Side-chain requirements for a minibinder against an AhpD family protein

The site considered here, on an alkylhydroperoxidase-like protein of the AhpD family, posed a problem of mixed chemistry. Small helical residues and exposed loop backbone lay among larger apolar and charged side chains. A binder had to cover this uneven surface while compensating any polar groups that it separated from water.

Target sequence: MSGTHATTGRHTMPRVPVHTVDSAPENSRDELKALQARFGKVMNIHGEMAHSPAVLQSYVAIQRVIADYGSFDGCTREAIALAVANVDECAYCQAAHTGGGRAAGLSDEEMIAVRRGAAEFDSKLDALLALAREYTGHVGAVQDATWDNAIVAGWTDEQLSELSVHVTINLFTNYFNHFIQTDLDLPEAPAL

Starting sequence of the 64-residue minibinder: MSYEDADPFDLIFVASVLEGYLEQGDEDGEKLQDAIDSADNFAEAYGFEDYEDFLEAAEEYRNQ

Modelled complex:
């Protein structure tokens, strides 16, 4: 693993090795094993997070809180993730959430539209995603018009507050993948 | 566990990863083999015979 850091493709080389369940720190092993079971392997991002139980446990804990208390359906969650990943230019994240979007029930055409920044197939969703994109691109600062459009589209104060945690968990994973230079271990998202 | 216990989200996700590499005619055979192995691990855990049987089930689920 460490020997791969010596090659000329340095910006694509992971900065840390991908752990297996057995190689991982003790306090990462149970969660890494659970993720391995879900996906049939240790995904590169999860094996990299496992170096720090604080990172891996935070990731899993936030996802559990969203599952327990979040109000958005799976399609909405994956659409937010795709919009954020596109703004962040995270290839890994766009690929992962293309797979997740399919699993939640989004078509490839819908996911391409989301990534292009215009979910014309669903005007209510599109208004939420415009906020997600501005949140991501402008360090949380969104335009008044974008906020007002989401309210007019029918999103509540509670849902717009909740959007912040959905964007933030994706910034966490997007930034982690950029920071660590995670290798892609799933197919690229469709070309835009 | 049996295939009836598989979370549909996880099943479709794993199928999508493998199908993407199969469709691309993956020039990096290591990635395709890794996806096959992952699908076989998933299939074994849920009682599918192999990854091909698993893919058939995923397609049937999508068409419901």
């Amino acid at each position: 693993m460490s020997g791969t850091h010596a090659t000329t493709g340095r910006h694509t080389m992971p900065r840390v090795p991908v752990h297996t369940v057995d190689s991982a720190p003790e306090n990462s092993r149970d969660e890494l094993k659970a993720l391995q079971a879900r996906f049939g392997k240790v995904m590169n991002i999860h094996g990299e997070m496992a170096h720090s139980p604080a990172v891996l446990q935070s990731y899993v804990a936030i996802q559990r809180v969203i599952a327990d208390y979040g109000s958005f359906d799976g399609c909405t969650r994956e659409a937010i993730a795709l919009a954020v990943a596109n703004v962040d230019e995270c290839a890994y994240c766009q690929a992962a959430h293309t797979g997740g979007g399919r699993a939640a029930g989004l078509s490839d055409e819908e996911m391409i539209a989301v990534r292009r920044g215009a979910a014309e197939f669903d005007s209510k969703l599109d208004a939420l995603l415009a906020l997600a994109r501005e949140y991501t691109g402008h360090v949380g600062a969104v335009q008044d018009a974008t906020w007002d459009n989401a309210i007019v589209a029918g999103w509540t104060d509670e849902q717009l507050s909740e959007l912040s945690v959905h964007v933030t968990i994706n910034l966490f994973t997007n930034y982690f993948n950029h920071f660590i230079q995670t290798d892609l271990d799933l197919p690229e998202a469709p070309a835009l | 566990m049996s295939y009836e216990d598989a979370d549909p989200f996880d099943l479709i996700f794993v199928a999508s990863v493998l199908e993407g590499y199969l469709e691309q005619g993956d020039e990096d055979g290591e990635k395709l083999q890794d996806a096959i192995d992952s699908a076989d691990n998933f299939a074994e855990a849920y009682g599918f015979e192999d990854y091909e049987d698993f893919l058939e089930a995923a397609e049937e689920y999508r068409n419901q």

All complexes were modelled, and every binding outcome was a prediction from those models rather than a measurement. The binder initially met the target through its first two helices. Each variant was made from and compared with the parent, meaning the best design at that point. Residues belong to the binder unless identified as the target's.

1. S38A replaced a serine in helix 2 that lay against the target's loop residues G40 and K41. Predicted affinity rose, and the variant became the parent. Alanine kept the same neighbours. The serine had shown no hydrogen bond to the target, so removing its hydroxyl probably spared the cost of burying an unpaired polar group.

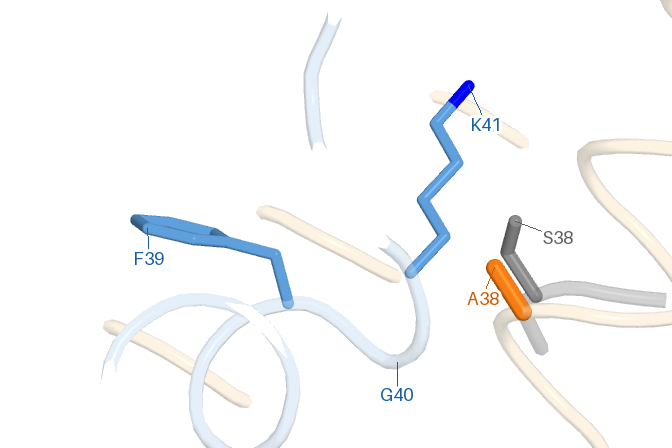
S38A beside target F39, G40 and K41, with the old side chain gray, the new one orange and the target's residues blue. Throughout, dashed lines are the polar contacts of just the one model drawn; a bond that most other predictions lack is treated as absent in the text.

2. D10E lengthened an acidic side chain in helix 1 that formed a salt bridge with target R38. The variant was predicted to bind far less strongly than the parent and was set aside. Glutamate retained both the packing and the salt bridge, so the contacts did not explain the loss. The extra methylene may have strained the pairing.

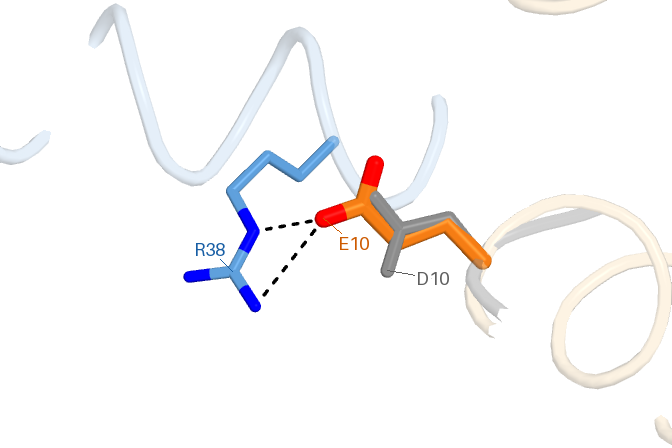
D10E beside target R38.

3. I12L, F13I, A38S and N41K were introduced together. In the parent, I12 touched target A103, F13 covered target F39, G99 and G100, A38 met target G40 and K41, and N41 hydrogen-bonded to the backbone of target G40. The substitutions greatly reduced predicted affinity and were not kept. The binder could not be placed reliably, leaving its new contacts unknown. Losing the aromatic ring and restoring the serine were both plausible contributors.

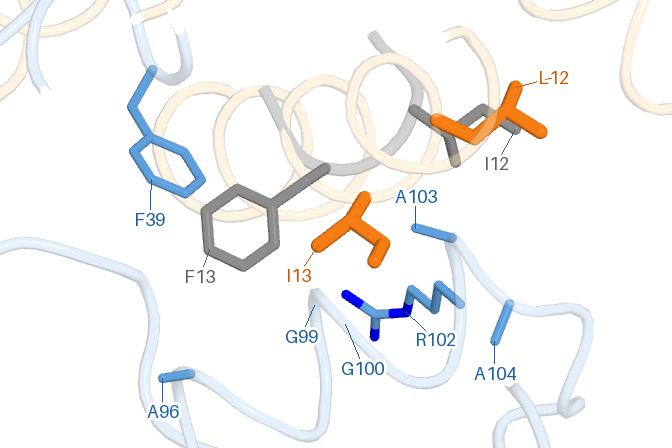
F13I and I12L laid onto the parent's pose, near target F39, G99, G100 and A103.

4. F9A, F13K, V17L and K31E mainly altered helix 1. F9 had rested on target G100, A103 and A104, F13 on target F39, G99 and G100, and V17 on target L186 and P187, while K31 only grazed target L184. Computed affinity fell sharply, and the parent stood. No dependable binding arrangement emerged. Removing both rings probably stripped away much of the apolar contact surface, although the individual effects could not be separated.

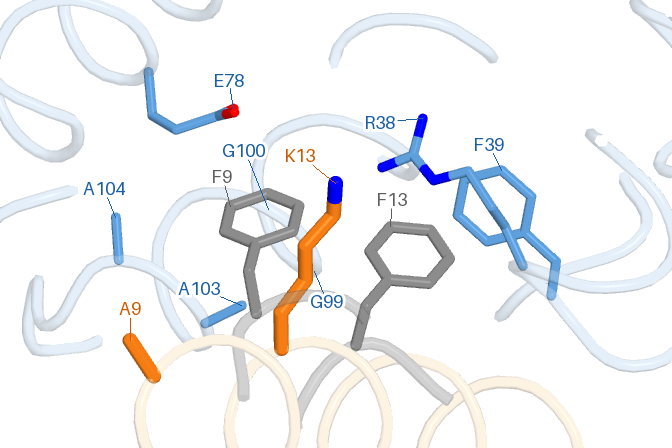
F13K and F9A laid onto the parent's pose, near target F39, G100, A103 and A104.

5. V14I and F42N changed residues that lay against target F39 and R38, respectively. The variant was predicted to bind less strongly than the parent and was discarded. I14 still met target F39, and N42 hydrogen-bonded to the backbone of target A37 and R38. Elsewhere, Y21 gained a hydrogen bond to the backbone of target D185, and Q24 reached target P187. The added polar contacts may not have repaid the loss of apolar packing, or isoleucine may have fitted less well.

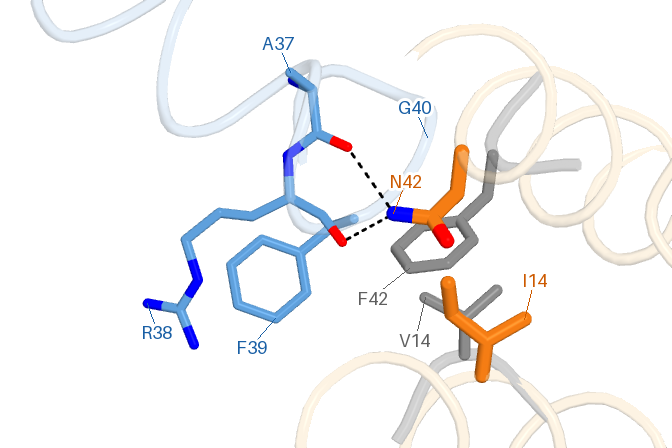
F42N and V14I beside target A37, R38, F39 and G40.

6. Y3R and Y21F replaced two tyrosines. Y3, in a loop, had no stable target contact, whereas Y21 in helix 1 lay on target L186 and P187 and hydrogen-bonded to the backbone of the former. The substitutions enhanced predicted affinity, and both were carried forward. R3 likewise made no stable contact, while F21 spanned target D185 to P187. F13 now reached target L186, and Q24 touched target P187 and hydrogen-bonded to the backbone of target E188. Losing the hydroxyl plausibly let the helix settle against this loop, though a contribution from R3 could not be excluded.

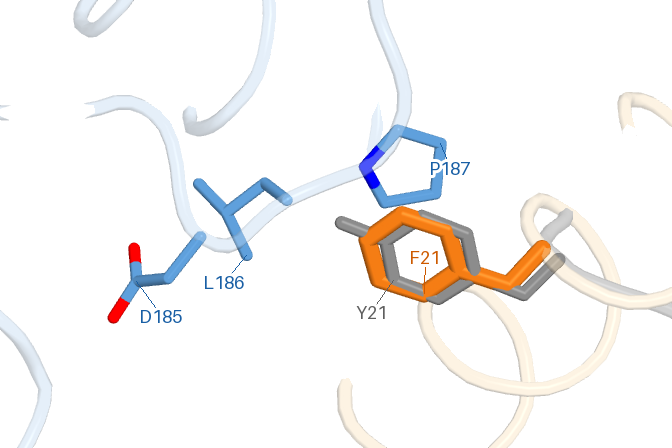
Y21F beside target D185, L186 and P187.

7. F13I alone replaced the ring that contacted target F39, G99, G100 and L186. Predicted affinity dropped steeply, and the parent was retained. The model gave no trustworthy placement for the variant. Glycines leave a helix surface open to a broad, flat side chain, and the shorter, branched isoleucine probably could not cover that surface while reaching the neighbouring apolar residues.

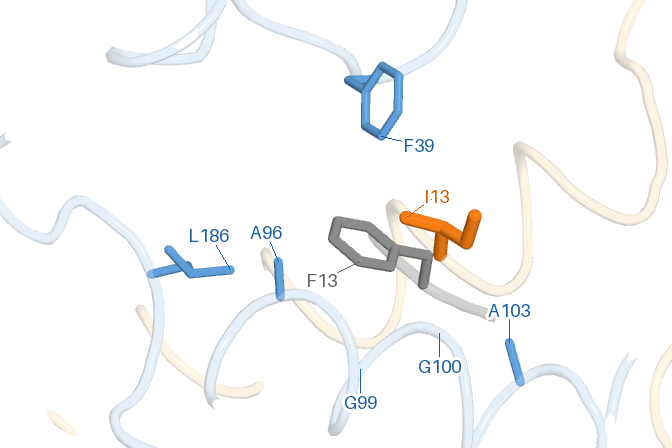
F13I laid onto the parent's pose, near target F39, G99, G100 and L186.

8. F21S and F42Y changed the ring lying along target D185 to P187 and the ring against target R38. This variant was expected to bind far more weakly than the parent and was dropped. Its position on the target was uncertain. Serine would cover little of the loop, offering a likely explanation, but the added hydroxyl at position 42 was never tested alone.

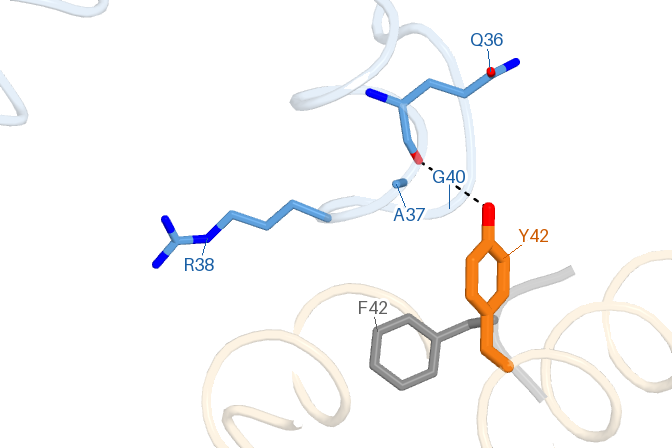
F42Y beside target Q36, A37, R38 and G40.

9. D10Q and Q24K altered the salt-bridge partner of target R38 and the glutamine that met target P187 and the backbone of target E188. The substitutions reduced modelled affinity and were not retained. Q10 lay against target F39 with no salt bridge, and K24 only brushed target E188. D34 also lost its pairing with target K41, and F13 its contact with target L186. The loss of these polar anchors probably loosened the interface.

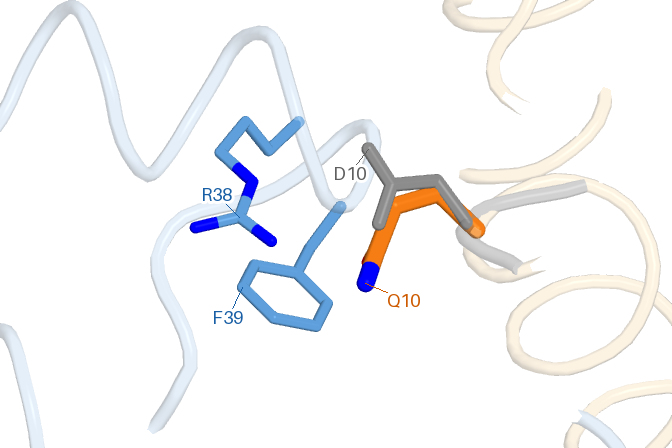
D10Q beside target R38 and F39.

10. V17K put a lysine where valine had rested on target L186 and P187. Predicted affinity went down, so valine stayed. Lysine touched the same residues, but F13 lost contact with target L186, and S16 lost a hydrogen bond to target R102. A long, charged side chain probably suited this apolar patch poorly and disturbed the seating of helix 1.

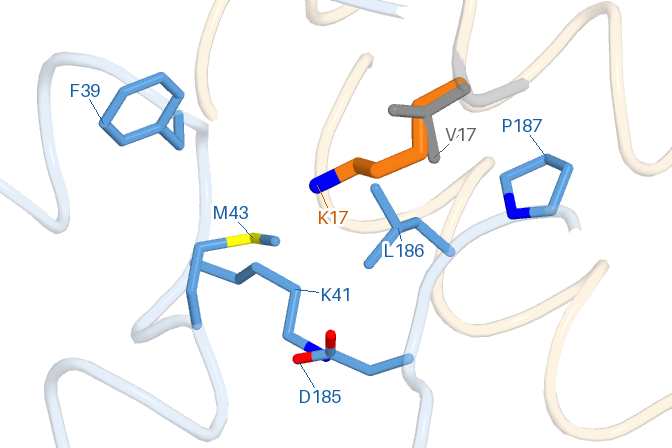
V17K among target F39, M43, L186 and P187.

11. I12F and F21I exchanged residue types between the position touching target A103 and the one spanning target D185 to P187. The variant was predicted to bind much less strongly than the parent, which was kept. F12 still met target A103, but I21 reached only target P187. Contacts from F13 to target L186, K31 to target L184 and D34 to target K41 were lost or reduced. The ring apparently found no new partner at position 12 to offset poorer coverage of the loop.

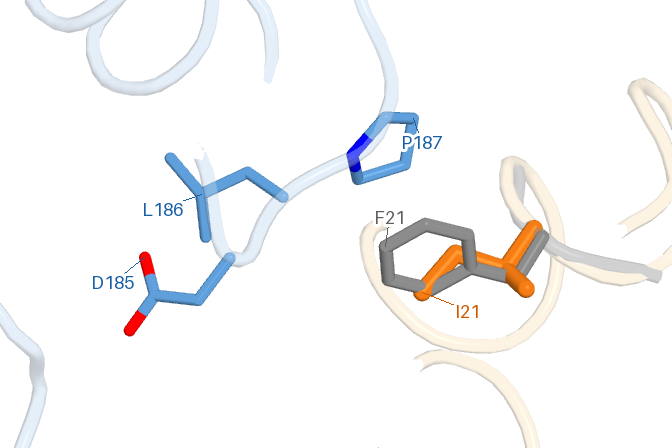
F21I beside target D185, L186 and P187.

12. K31L and D34W placed apolar groups on helix 2, where K31 had hydrogen-bonded to the backbone of target L184 and D34 had formed a salt bridge with target K41. The pair reduced predicted affinity and was set aside. L31 lay against target D185 and W34 against target K41, but both polar interactions disappeared. F13 and N41 also lost packing against target L186 and G40, respectively. Apolar bulk seemed a poor substitute beside these charged residues.

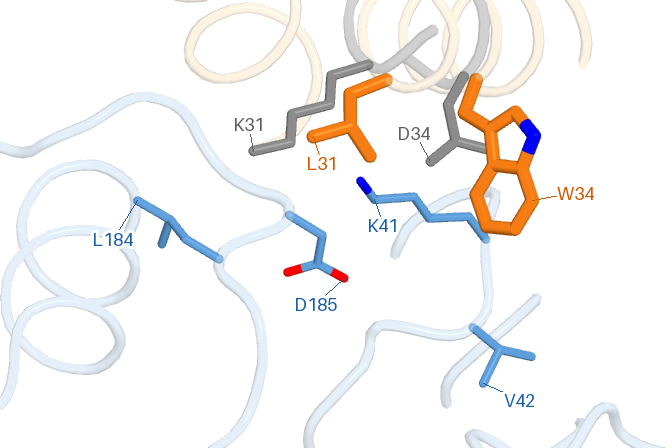
D34W and K31L beside target K41, V42, L184 and D185.

13. A38Q and F42I changed the alanine beside target G40 and K41 and the ring on target R38. Computed affinity increased, and this variant became the parent. Q38 kept the alanine's neighbours and hydrogen-bonded to the backbone of target F39, while I42 lay on target F39 and G40. F13 exchanged target L186 for target A96. Unlike the earlier serine, glutamine found a polar partner, but the repositioned packing at 42 could equally have supplied the gain.

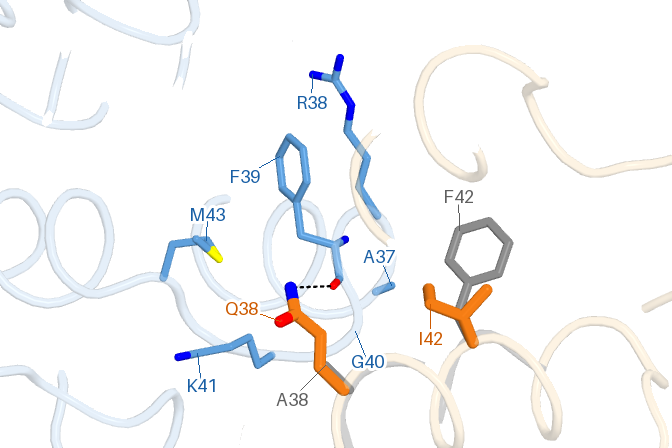
A38Q and F42I beside target R38, F39, G40 and K41.

14. D10F, I12Q, V17I and F21Y all fell in helix 1. D10 had paired with target R38, I12 had touched target A103, and V17 and F21 had shared target L186 and P187. Binding was predicted to be weaker than for the parent, and none was kept. F10 lay on target R38 and F39 without a salt bridge, Q12 and I17 kept their predecessors' partners, and Y21 regained its hydrogen bond to target L186. F9, Q24 and K31 lost contacts with target A104, P187 and L184, respectively. The missing charge and restored hydroxyl were plausible causes, though neither was isolated.

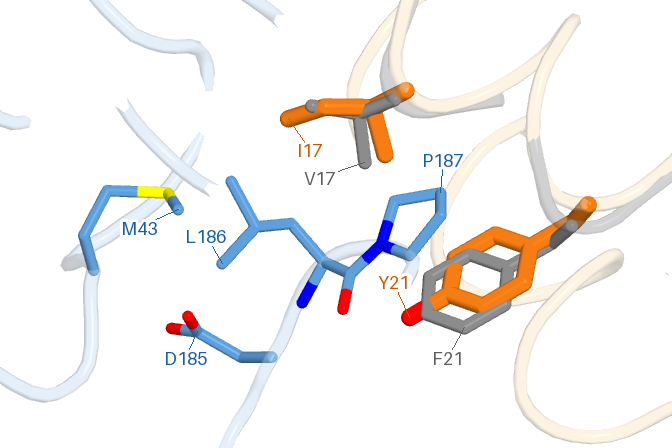
F21Y and V17I beside target M43, D185, L186 and P187.

15. K31N, Q38A, I42L and Y51R were combined. K31 and Q38 had hydrogen-bonded to the backbone of target L184 and F39, respectively, I42 had touched target F39 and G40, and Y51 in helix 3 had no stable contact. The substitutions enhanced predicted affinity and were adopted. N31 preserved the backbone bond and added contact with target D185, A38 and L42 lay against target G40, and R51 had no stable partner. F13 gave up target A96 for target M43 and L186, while R62 approached the like-charged target R102. Better packing may have outweighed that repulsion and the lost glutamine bond, but no single mutation could be credited.

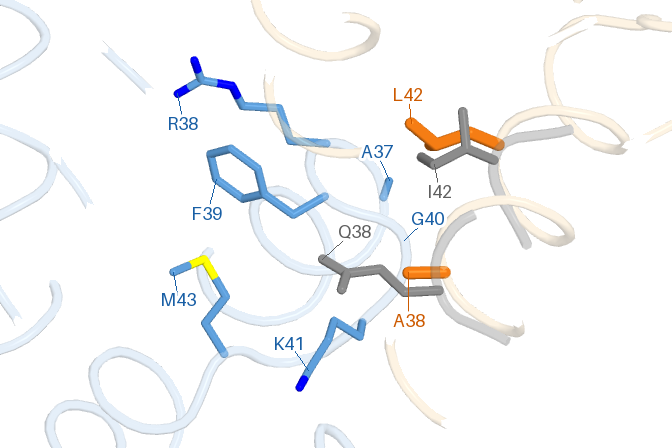
Q38A and I42L beside target F39, G40, K41 and M43.

The best design was variant 15, predicted to bind far more strongly than the start, from which it differed by Y3R, Y21F, K31N, S38A, F42L and Y51R. Its interface was modelled with confidence and included a salt bridge from R62 to target D108.

Final sequence: MSREDADPFDLIFVASVLEGFLEQGDEDGENLQDAIDAADNLAEAYGFEDREDFLEAAEEYRNQ

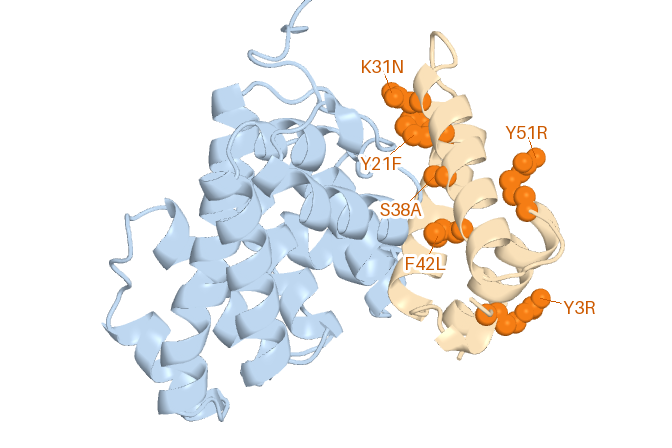
The whole final complex, with the target pale blue, the binder pale orange and the side chains that differ from the start as orange spheres.

Overall, the predictions favored an apolar face on helix 1. Its clearest requirement was phenylalanine at 13, covering target G99 and G100 and reaching target F39, M43 and L186. F9, I12 and V14 extended that face, while V17 and F21 covered the loop around target L186 and P187. On helix 2, the favored designs met target G40 with alanine or a hydrogen-bonded glutamine at 38 and an aliphatic residue at 42, although the latter was never tested alone.

Around this core, the predictions favored aspartates at 10 and 34, opposite target R38 and K41, and side chains able to hydrogen-bond to the target's backbone at 24, 31 and 41. Single mutations argued against isoleucine at 13, lysine at 17, serine at 38 and even the conservative glutamate at 10. Combined mutations argued, less directly, against removing the ring at 21 or trading the salt bridges for apolar bulk.